Mutating a nanobody against Drosophila Whacked

The target was TBC1 domain family member whacked (wkd), from Drosophila melanogaster.

Target sequence: MATAPRSLDTISLCSTVSSCPDRNGFYGGFQRTDKPKEPLSKAQIIAREKKWLYMIDNWSIYMSKNYKKIRDRCRKGIPKSVRPKAWFYLSGAYLLKKKNPNVYNELLEKPGNPTTIEEIKKDKHRQFPFHEMFLDEQKVGQIELFNVLKAYSIYNPKVGFCQAQAPIAAFLLMHLPAEDAFWVFVSVCDVYLQDYFIPGLEVIQNDAGILEGLLKKTCPPVYRHLQKHKVEPLLYMTDWFLCAMTRTLPWETLLRVWDCFLAEGIRVIFKVALVIIGASLSRHKVRKTCTGLCETLAVLRSPEEHIVEEEFIINNMMRLNLRVEDFQIEHTRQKARRAKQKAQQEAESSGSGNGHRRNMPTL

Starting nanobody, numbered sequentially like the target: QVQLQESGGGLVQPGGSLRLSCAASGFTFSEYWMSWVRQAPGEGREWVSSISGSGGDTYYADSVKGRFTIARDNVKNTLYLLMDSLKSDDTAVYYCAKDSEYFLGDFDYWGQGTQVTVSS

A model of the two together, with the target as the first chain:
């Protein structure tokens, strides 16, 4: 029986904390709850709902002058009854819809790019995640999913359609009416995941480097293990980031992560990824069994159930010692690294051919 | 019933070039990400490059960027790896791998491999 908490070794190795267990027998900085989370009483739920509705009624004031309150309430979890409306406001979709009152319906009337339409039909038909709402081709869910994806492809033709967008749009349609879901989807694709879906997928490659740099800071033994076995971050993080965890996390955890994501942006996805990587691989016992590429990827793709539990993910992402500045430093470093690599690769190609540079150095 | 068969390996001098091919059958080739993975003697498997089902998105390990080009022909159901500026460090068995999903990250079927040897 695997009675030792798997996350104990992870944090002690990553955070430079000794191998000594804490008061509850756990090692490292990642903590497990000793007790199951107690359900909220009806009175507590109603009180949280009232606070959220008041915030929504005063949204511009809270966003401009008391954003910390919004963030903190998102971290506690948005009550189920209010969550769809809260997401609509958090994303800024309420402003997009207000500014564009007829645009969604107008987009639906347009034919769309025939090649893109076929790609949407193909992907929603064969490879879409299995959820009850979307299993039947004749149900309203499948029709609305097609409509949202088609409308977006016309709205932003620079992107068109990316396969990763289908799980995001489907997830939103489970919570919101089609037009509202469309505007949240536009915000997620164009603001939160800006340029992720442009063909070539260059932004996700840069973010893979950022994740690797942050892993080096937060969990050096795991970073070294992945480097030793040449496990590139794109191999495990691409689906996590492009789909905004919609294919990765169990339902209740996914809802909580999205409550935070819509408030705090892409940094939440980075933090959730770091928790999964750190908790999955920081125990020395686990790394000993991950002696190659495939074994290591299998552990990361199928994290143990306790690692992806709601309270584990939320509590440990808040405990990560990462500030906004840490993300900006890595962003700048990785852009410079990629620019240098691109220039070096171009020089090597020119040097191996008969290419003699004709341009003056000022170019 | 998935079958992947690599070919095109051989002995080459440093700075030389090779083209590897992988013939695929038993699945709808154009729907899946495909990858090249290599294994040098006495070492673990190292990811080299991946390509999306449509061929529109390509990724490369840092060690091969700018020297290797991954491509696919969805009419012939064939995956390619064009290797230029070869180094002794590129000596390995090169495997063609099929992803189990329409996104990169889970290699469920592998070919038998083709040997590439870079030596002076």
């Amino acid at each position: 029986m695997a009675t030792a908490p798997r996350s104990l070794d992870t944090i002690s190795l990553c955070s430079t904390v000794s191998s000594c267990p804490d008061r509850n027998g756990f090692y490292g900085g990642f903590q497990r709850t000793d007790k199951p989370k107690e359900p909220l009483s009806k009175a507590q739920i109603i009180a949280r709902e009232k606070k959220w509705l008041y915030m929504i009624d005063n949204w511009s004031i809270y966003m401009s002058k008391n954003y910390k309150k919004i963030r903190d309430r998102c971290r506690k979890g948005i009550p189920k009854s209010v969550r769809p409306k809260a997401w609509f406001y958090l994303s800024g979709a309420y402003l997009l819809k207000k500014k564009n009152p007829n645009v969604y319906n107008e987009l639906l009337e347009k034919p769309g790019n025939p090649t893109t339409i076929e790609e949407i039909k193909k992907d929603k038909h064969r490879q879409f995640p299995f959820h009850e709402m979307f299993l039947d081709e004749q149900k309203v869910g499948q029709i609305e999913l097609f409509n949202v994806l088609k409308a977006y492809s016309i709205y932003n033709p620079k992107v068109g359609f990316c396969q990763a967008q289908a799980p995001i749009a489907a997830f939103l349609l489970m919570h919101l009416p089609a037009e509202d879901a469309f505007w949240v989807f536009v915000s997620v694709c164009d603001v939160y995941l800006q340029d992720y879906f442009i063909p070539g997928l260059e932004v996700i490659q840069n973010d893979a480097g950022i994740l690797e740099g942050l892993l080096k800071k937060t969990c050096p033994p795991v970073y070294r293990h992945l480097q030793k076995h040449k496990v590139e971050p794109l191999l495990y993080m691409t689906d996590w980031f492009l789909c905004a965890m919609t294919r990765t996390l169990p339902w209740e955890t996914l809802l909580r992560v999205w409550d935070c994501f819509l408030a705090e942006g892409i940094r939440v996805i980075f933090k959730v990824a770091l928790v999964i990587i750190g908790a999955s691989l920081s125990r020395h016992k686990v790394r000993k069994t991950c002696t190659g590429l495939c074994e290591t990827l299998a552990v990361l793709r199928s994290p143990e159930e306790h690692i992806v539990e709601e309270e584990f993910i939320i509590n440990n992402m808040m405990r990560l010692n990462l500030r906004v500045e840490d993300f900006q430093i890595e962003h700048t470093r990785q852009k410079a690294r990629r620019a240098k690599q691109k220039a070096q690769q171009e020089a090597e190609s020119s040097g191996s051919g008969n290419g003699h540079r004709r341009n003056m150095p000022t170019l | 019933q998935v079958q992947l068969q690599e070919s095109g390996g051989g002995l080459v001098q440093p700075g030389g070039s090779l083209r590897l091919s992988c013939a695929a059958s038993g699945f709808t080739f154009s729907e899946y990400w495909m990858s090249w993975v290599r294994q040098a003697p006495g070492e673990g498997r190292e990811w080299v490059s991946s390509i999306s089902g449509s061929g529109g998105d390509t990724y490369y390990a840092d060690s091969v960027k700018g020297r290797f080009t991954i491509a696919r022909d969805n009419v012939k159901n064939t995956l390619y790896l064009l290797m230029d500026s070869l180094k002794s460090d590129d000596t390995a068995v090169y495997y063609c791998a099929k992803d189990s999903e329409y996104f990169l990250g889970d290699f469920d079927y592998w070919g038998q491999g083709t040997q590439v040897t870079v030596s002076s």

Every structure and outcome here came from computational prediction, and none from measurement.

We begin with the nanobody mutant T58S/D106S, which gave a large predicted loss. The binder's T58, in CDR2, had only grazed target Q205, while D106, in CDR3, had formed a salt bridge with target R301. Removing that charge pair was a plausible cause, but the mutant could not be placed reliably, and neither mutation was tested alone. The starting design remained the baseline.

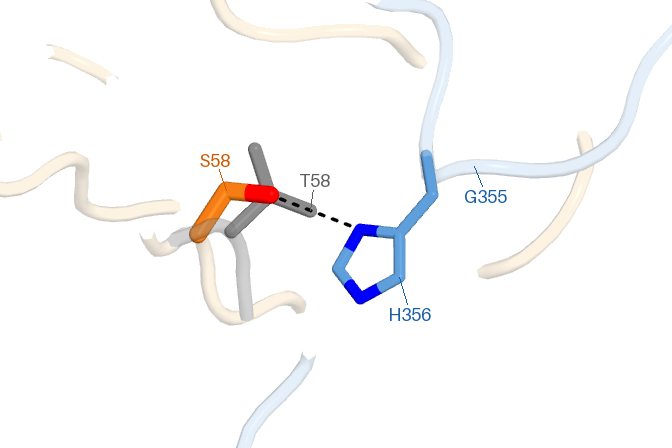
T58S with target G355 and H356, showing the old side chain in gray, the new one in orange and target residues in blue. Only one of the repeated predictions is pictured each time, with dashes for its possible hydrogen bonds; the text follows the consensus of the predictions, so the two can differ.

D57S/F103W produced a predicted gain and became the baseline. In CDR2, the small, neutral serine kept the aspartate's contact with target L201 and added G200, while binder Y59 gained a hydrogen bond to the L201 backbone. In CDR3, tryptophan still lay against target D239 but gave up R247. Serine may have suited the uncharged target loop better, although either mutation could have been responsible.

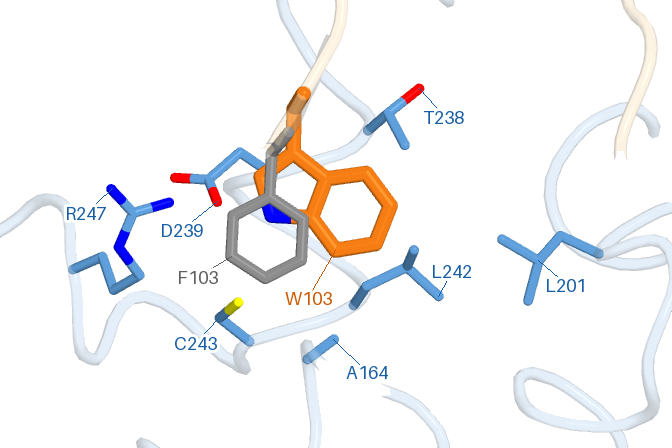
F103W among target residues including T238, D239 and R247.

With S52R/D62K/W103F, the prediction hardly moved, and the baseline stood. Binder R52 reached target L201, and F103 stayed against target D239. In the framework, K62 formed a salt bridge with target E212 but faced the like charge of R337, the aspartate's former partner. These effects may have been small, or may have cancelled.

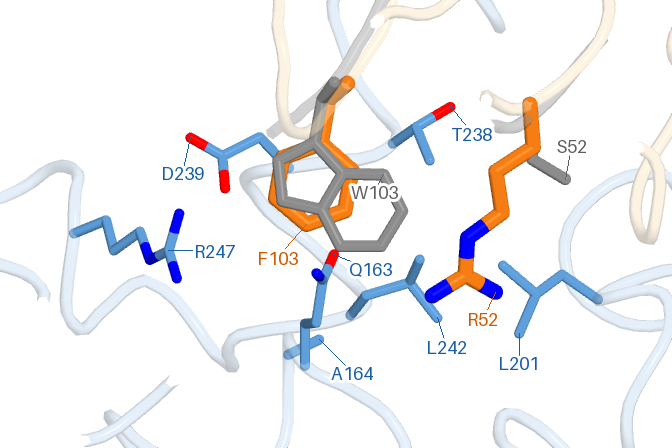
W103F and S52R, with target Q163, L201, D239 and R247.

Next came W103Y/L104F, a predicted gain that was carried forward. The binder's Y103 touched target R301 as well as D239. F104 preserved the leucine's contacts with target L234 and L235 and its backbone hydrogen bond to R301, and extended to T238. An aromatic ring seemed well suited to this largely hydrophobic stretch of helix, though the credit belonged to the pair.

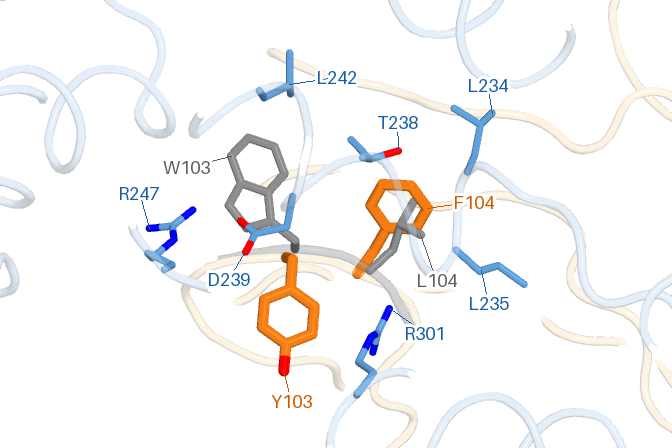
L104F and W103Y beside target L234, L235, T238, D239 and R301.

Y59W/Y103D/G105M led to a large predicted loss and was dropped. No reliable pose emerged, so only the old contacts offered clues. Binder Y59 had nestled among target L201, I204, Q205, L234 and T238, where tryptophan might not fit. Aspartate at 103 would have faced the negative target D239, and methionine added bulk to a glycine whose backbone bonded to target R301. Any of these could have hurt.

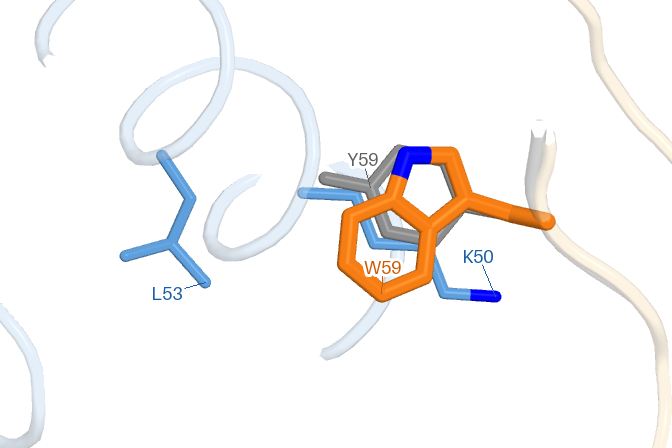
Y59W with target K50 and L53, the old binder laid onto the new pose.

D62K, now on its own, gave a slight predicted gain and joined the baseline. The binder's aspartate had paired with target R337 but sat close to the acidic E232. Lysine instead formed a salt bridge with target E212, rested against E232 and made a backbone hydrogen bond to it. This single mutation suggested that the two glutamates preferred a positive neighbor.

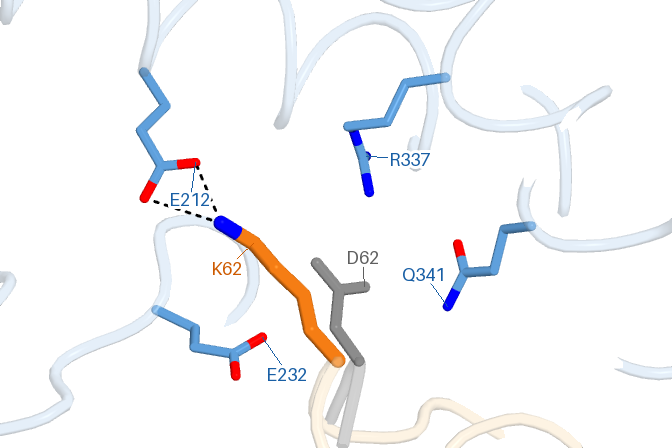
D62K with target E212, E232, R337 and Q341.

For S52R/E101Y/Y102E/Y103R/F104L, the result was a slight predicted gain, and all five mutations were kept. Binder R52 hydrogen-bonded to target Q163. Y101 traded a salt bridge with target R126 for a hydrogen bond to D123, still lying against R126. R103 paired with target D239, although near the positive R247. Meanwhile, binder E102 left target R126 and R247 for Q163, and L104 retained only L235. New polar bonds may have narrowly outweighed the lost packing.

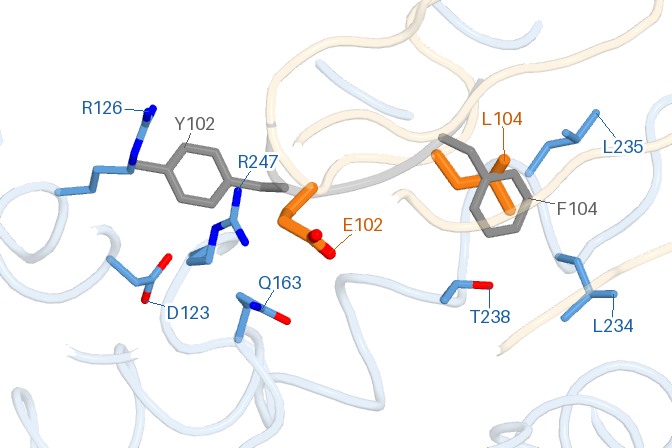
Y102E and F104L, with target residues including R126, Q163, L235 and R247.

A large predicted loss followed T58Y/L104A, so the baseline stayed. Alanine at binder position 104 made a backbone hydrogen bond to target R301 but no longer packed against L235. Binder Y58 touched target M360, and R52 lost its hold on target Q163 and L201. Stripping away a large hydrophobic side chain was a likely cause, but the bulky tyrosine could also have disturbed CDR2.

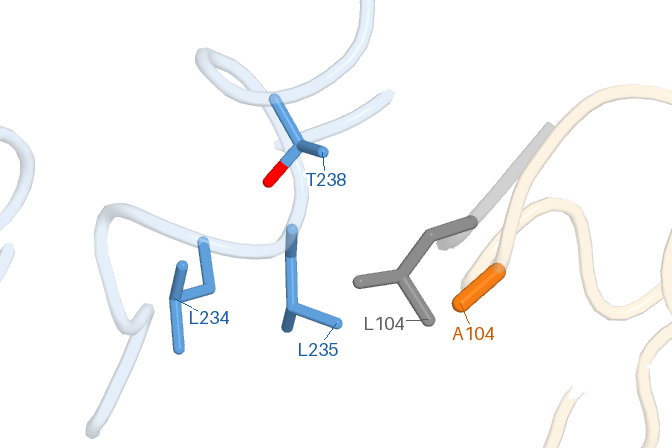
L104A beside target L234, L235 and T238.

E102F/R103Y came out as a predicted loss and was set aside. Both binder rings found partners, F102 at target R126 and R247, and Y103 at D239, R247 and R301. However, the salt bridge to D239 disappeared, as did the one from binder D106 to R301. In this setting, the added packing apparently failed to compensate.

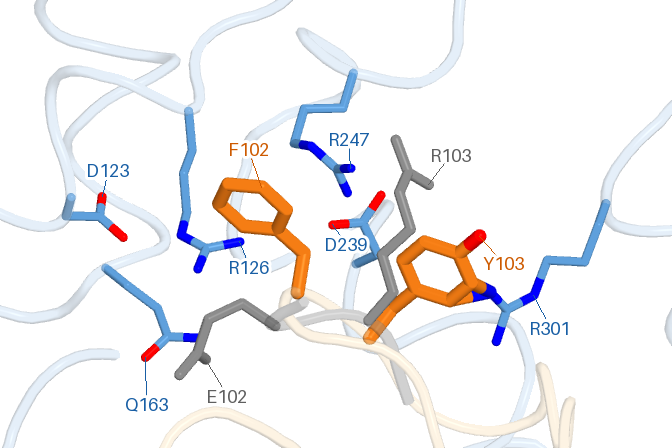
R103Y and E102F, with target R126, D239, R247 and R301.

E102W/L104F yielded a slight predicted gain and became the baseline. The binder's tryptophan spread across target R126, Q127 and R247, plausibly because a broad aromatic face sits well against arginines. F104 recovered target L234, T238 and the backbone bond to R301. Unlike the previous mutant, this one added rings while retaining R103 and its salt bridge, though the contribution of each ring was unresolved.

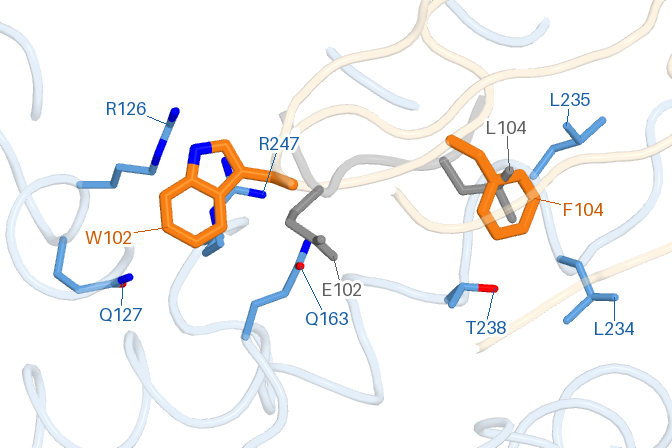
E102W and L104F, with target R126, Q127, L234, L235, T238 and R247.

G56Y/Y59Q brought a predicted loss and was not kept. Binder G56 had made a backbone-to-backbone hydrogen bond with target G200, which the tyrosine merely brushed. Binder Q59 kept the bond to the target's L201 backbone and added one to Q205, but lost contact with I204. The site may have favored glycine's flexibility at 56, an aromatic ring at 59, or both.

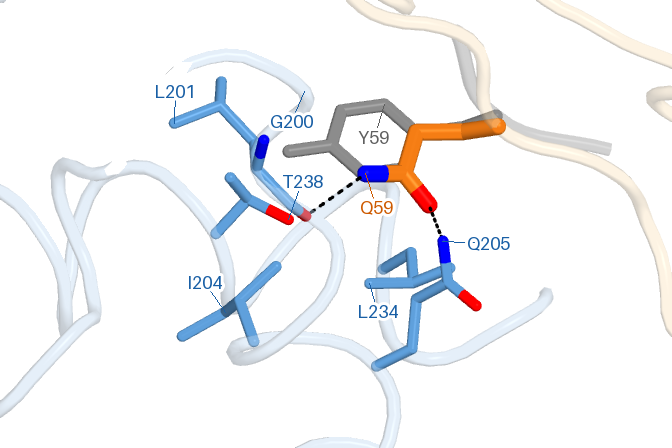
Y59Q among target residues including L201, I204, Q205 and L234.

S30E/E31D/F104L left the prediction essentially unchanged, and the baseline held. In CDR1, E30 scarcely reached target K122, while D31 kept the salt bridge to R126 and added one to K122. Binder L104 lost target T238 but still covered L234 and L235. Leucine therefore seemed adequate, unless the new charge pair masked a small cost.

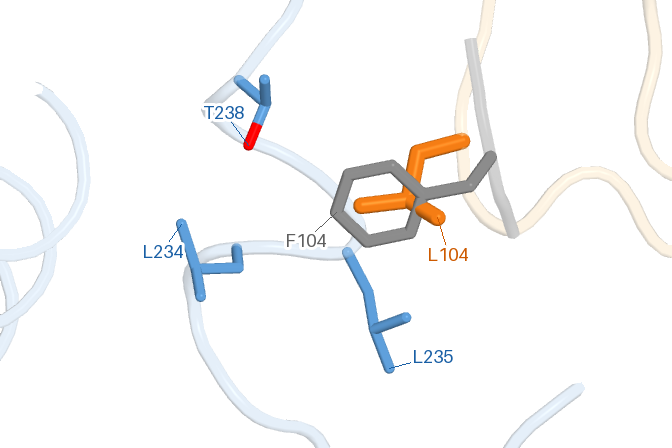
F104L beside target L234, L235 and T238.

Y59F/W102L gave neither a predicted gain nor a loss, and was not adopted. Without the hydroxyl, binder F59 could not hydrogen-bond to target L201, but its ring packed against L201, I204, Q205 and L234. Binder L102 kept only target R247. Neither the hydroxyl nor the tryptophan's wider reach appeared essential.

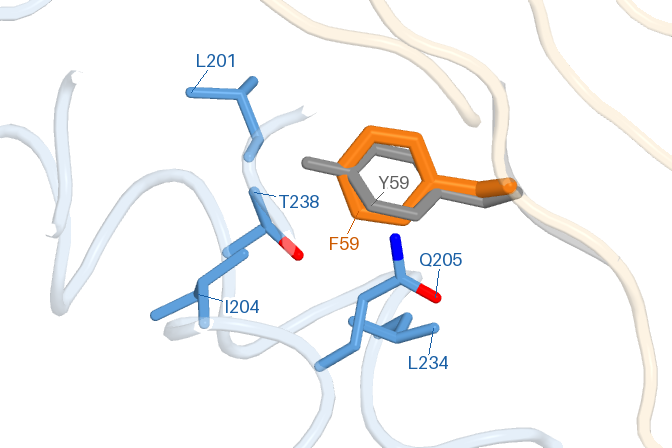
Y59F with target L201, I204, Q205, L234 and T238.

Y59F/W102L/F104L was also predicted to be about level with the baseline, which stayed in place. Binder F59 lay against target L201, Q205 and L234, and L102 settled among Q163, A164, C243 and R247. L104 held target L235 and the backbone bond to R301. The contacts did not explain why reduced packing at 104 cost so little.

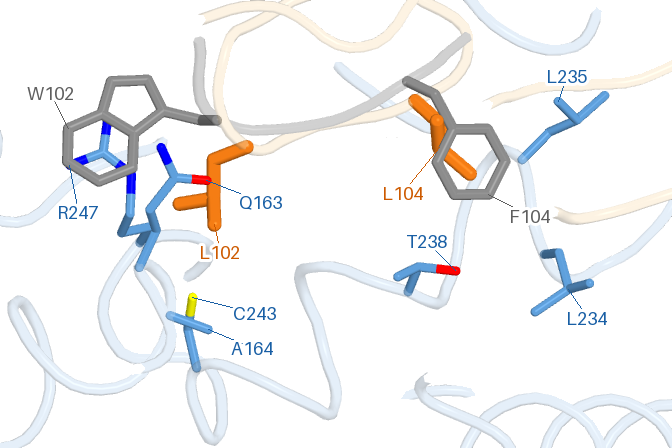
W102L and F104L, with target residues including Q163, A164, L235, C243 and R247.

R52Y/Y59F made no appreciable predicted difference and was left behind. Binder R52 had been only loosely touching target F161, C162, Q163 and L201, and tyrosine made a hydrogen bond to Q163. F59 again preserved the ring's packing. The bond from binder G56 to target G200 vanished without a net penalty, suggesting that its absence alone had not caused the loss with G56Y/Y59Q.

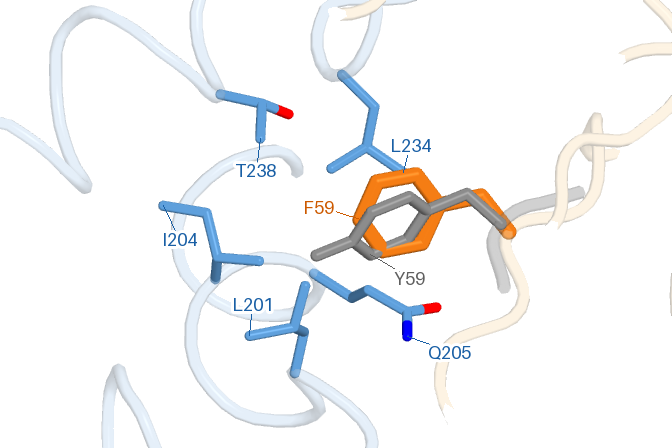
Y59F beside target L201, I204, Q205, L234 and T238.

The best design overall was thus the baseline established by E102W/L104F. It carried S52R/D57S/D62K/E101Y/Y102W/F103R/L104F relative to the start, amounting to a large predicted gain with a confidently modelled interface.

Final sequence: QVQLQESGGGLVQPGGSLRLSCAASGFTFSEYWMSWVRQAPGEGREWVSSIRGSGGSTYYAKSVKGRFTIARDNVKNTLYLLMDSLKSDDTAVYYCAKDSYWRFGDFDYWGQGTQVTVSS

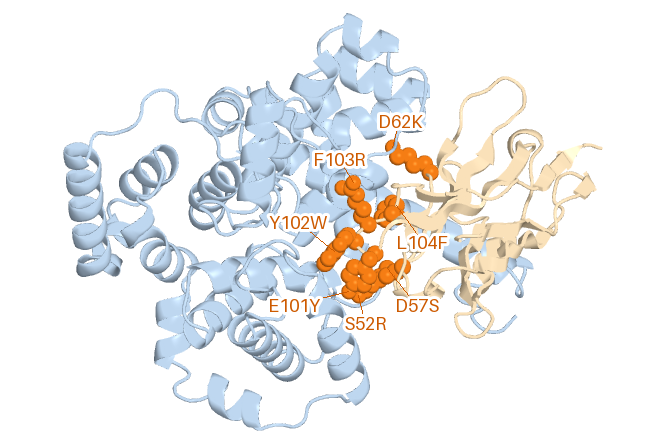
The final complex, with the target in pale blue, the binder in pale orange and side chains that differ from the start as orange spheres.

So what did this target want from a binder? In CDR3, the predictions favored phenylalanine or leucine at 104 against target L234 and L235, arginine at 103 opposite D239, and G105 and D106 bonding to R301. Binder Y101 and W102 covered the region around target R126, with leucine tolerated at 102. In CDR2, they favored tyrosine or phenylalanine at 59 and small residues at 56 and 57, beside target G200 and L201. The framework contributed too, with E43 and E46 pairing with target K230, and K62, the only mutation tested alone, facing E212 and E232.

The predictions disfavored mutants that shrank 104 to alanine, removed the charge at 106, put an acid at 103, enlarged G56 or G105, replaced T58, or put tryptophan or glutamine at 59. Each of those mutations came with others, so they remained suspects to avoid rather than proven causes.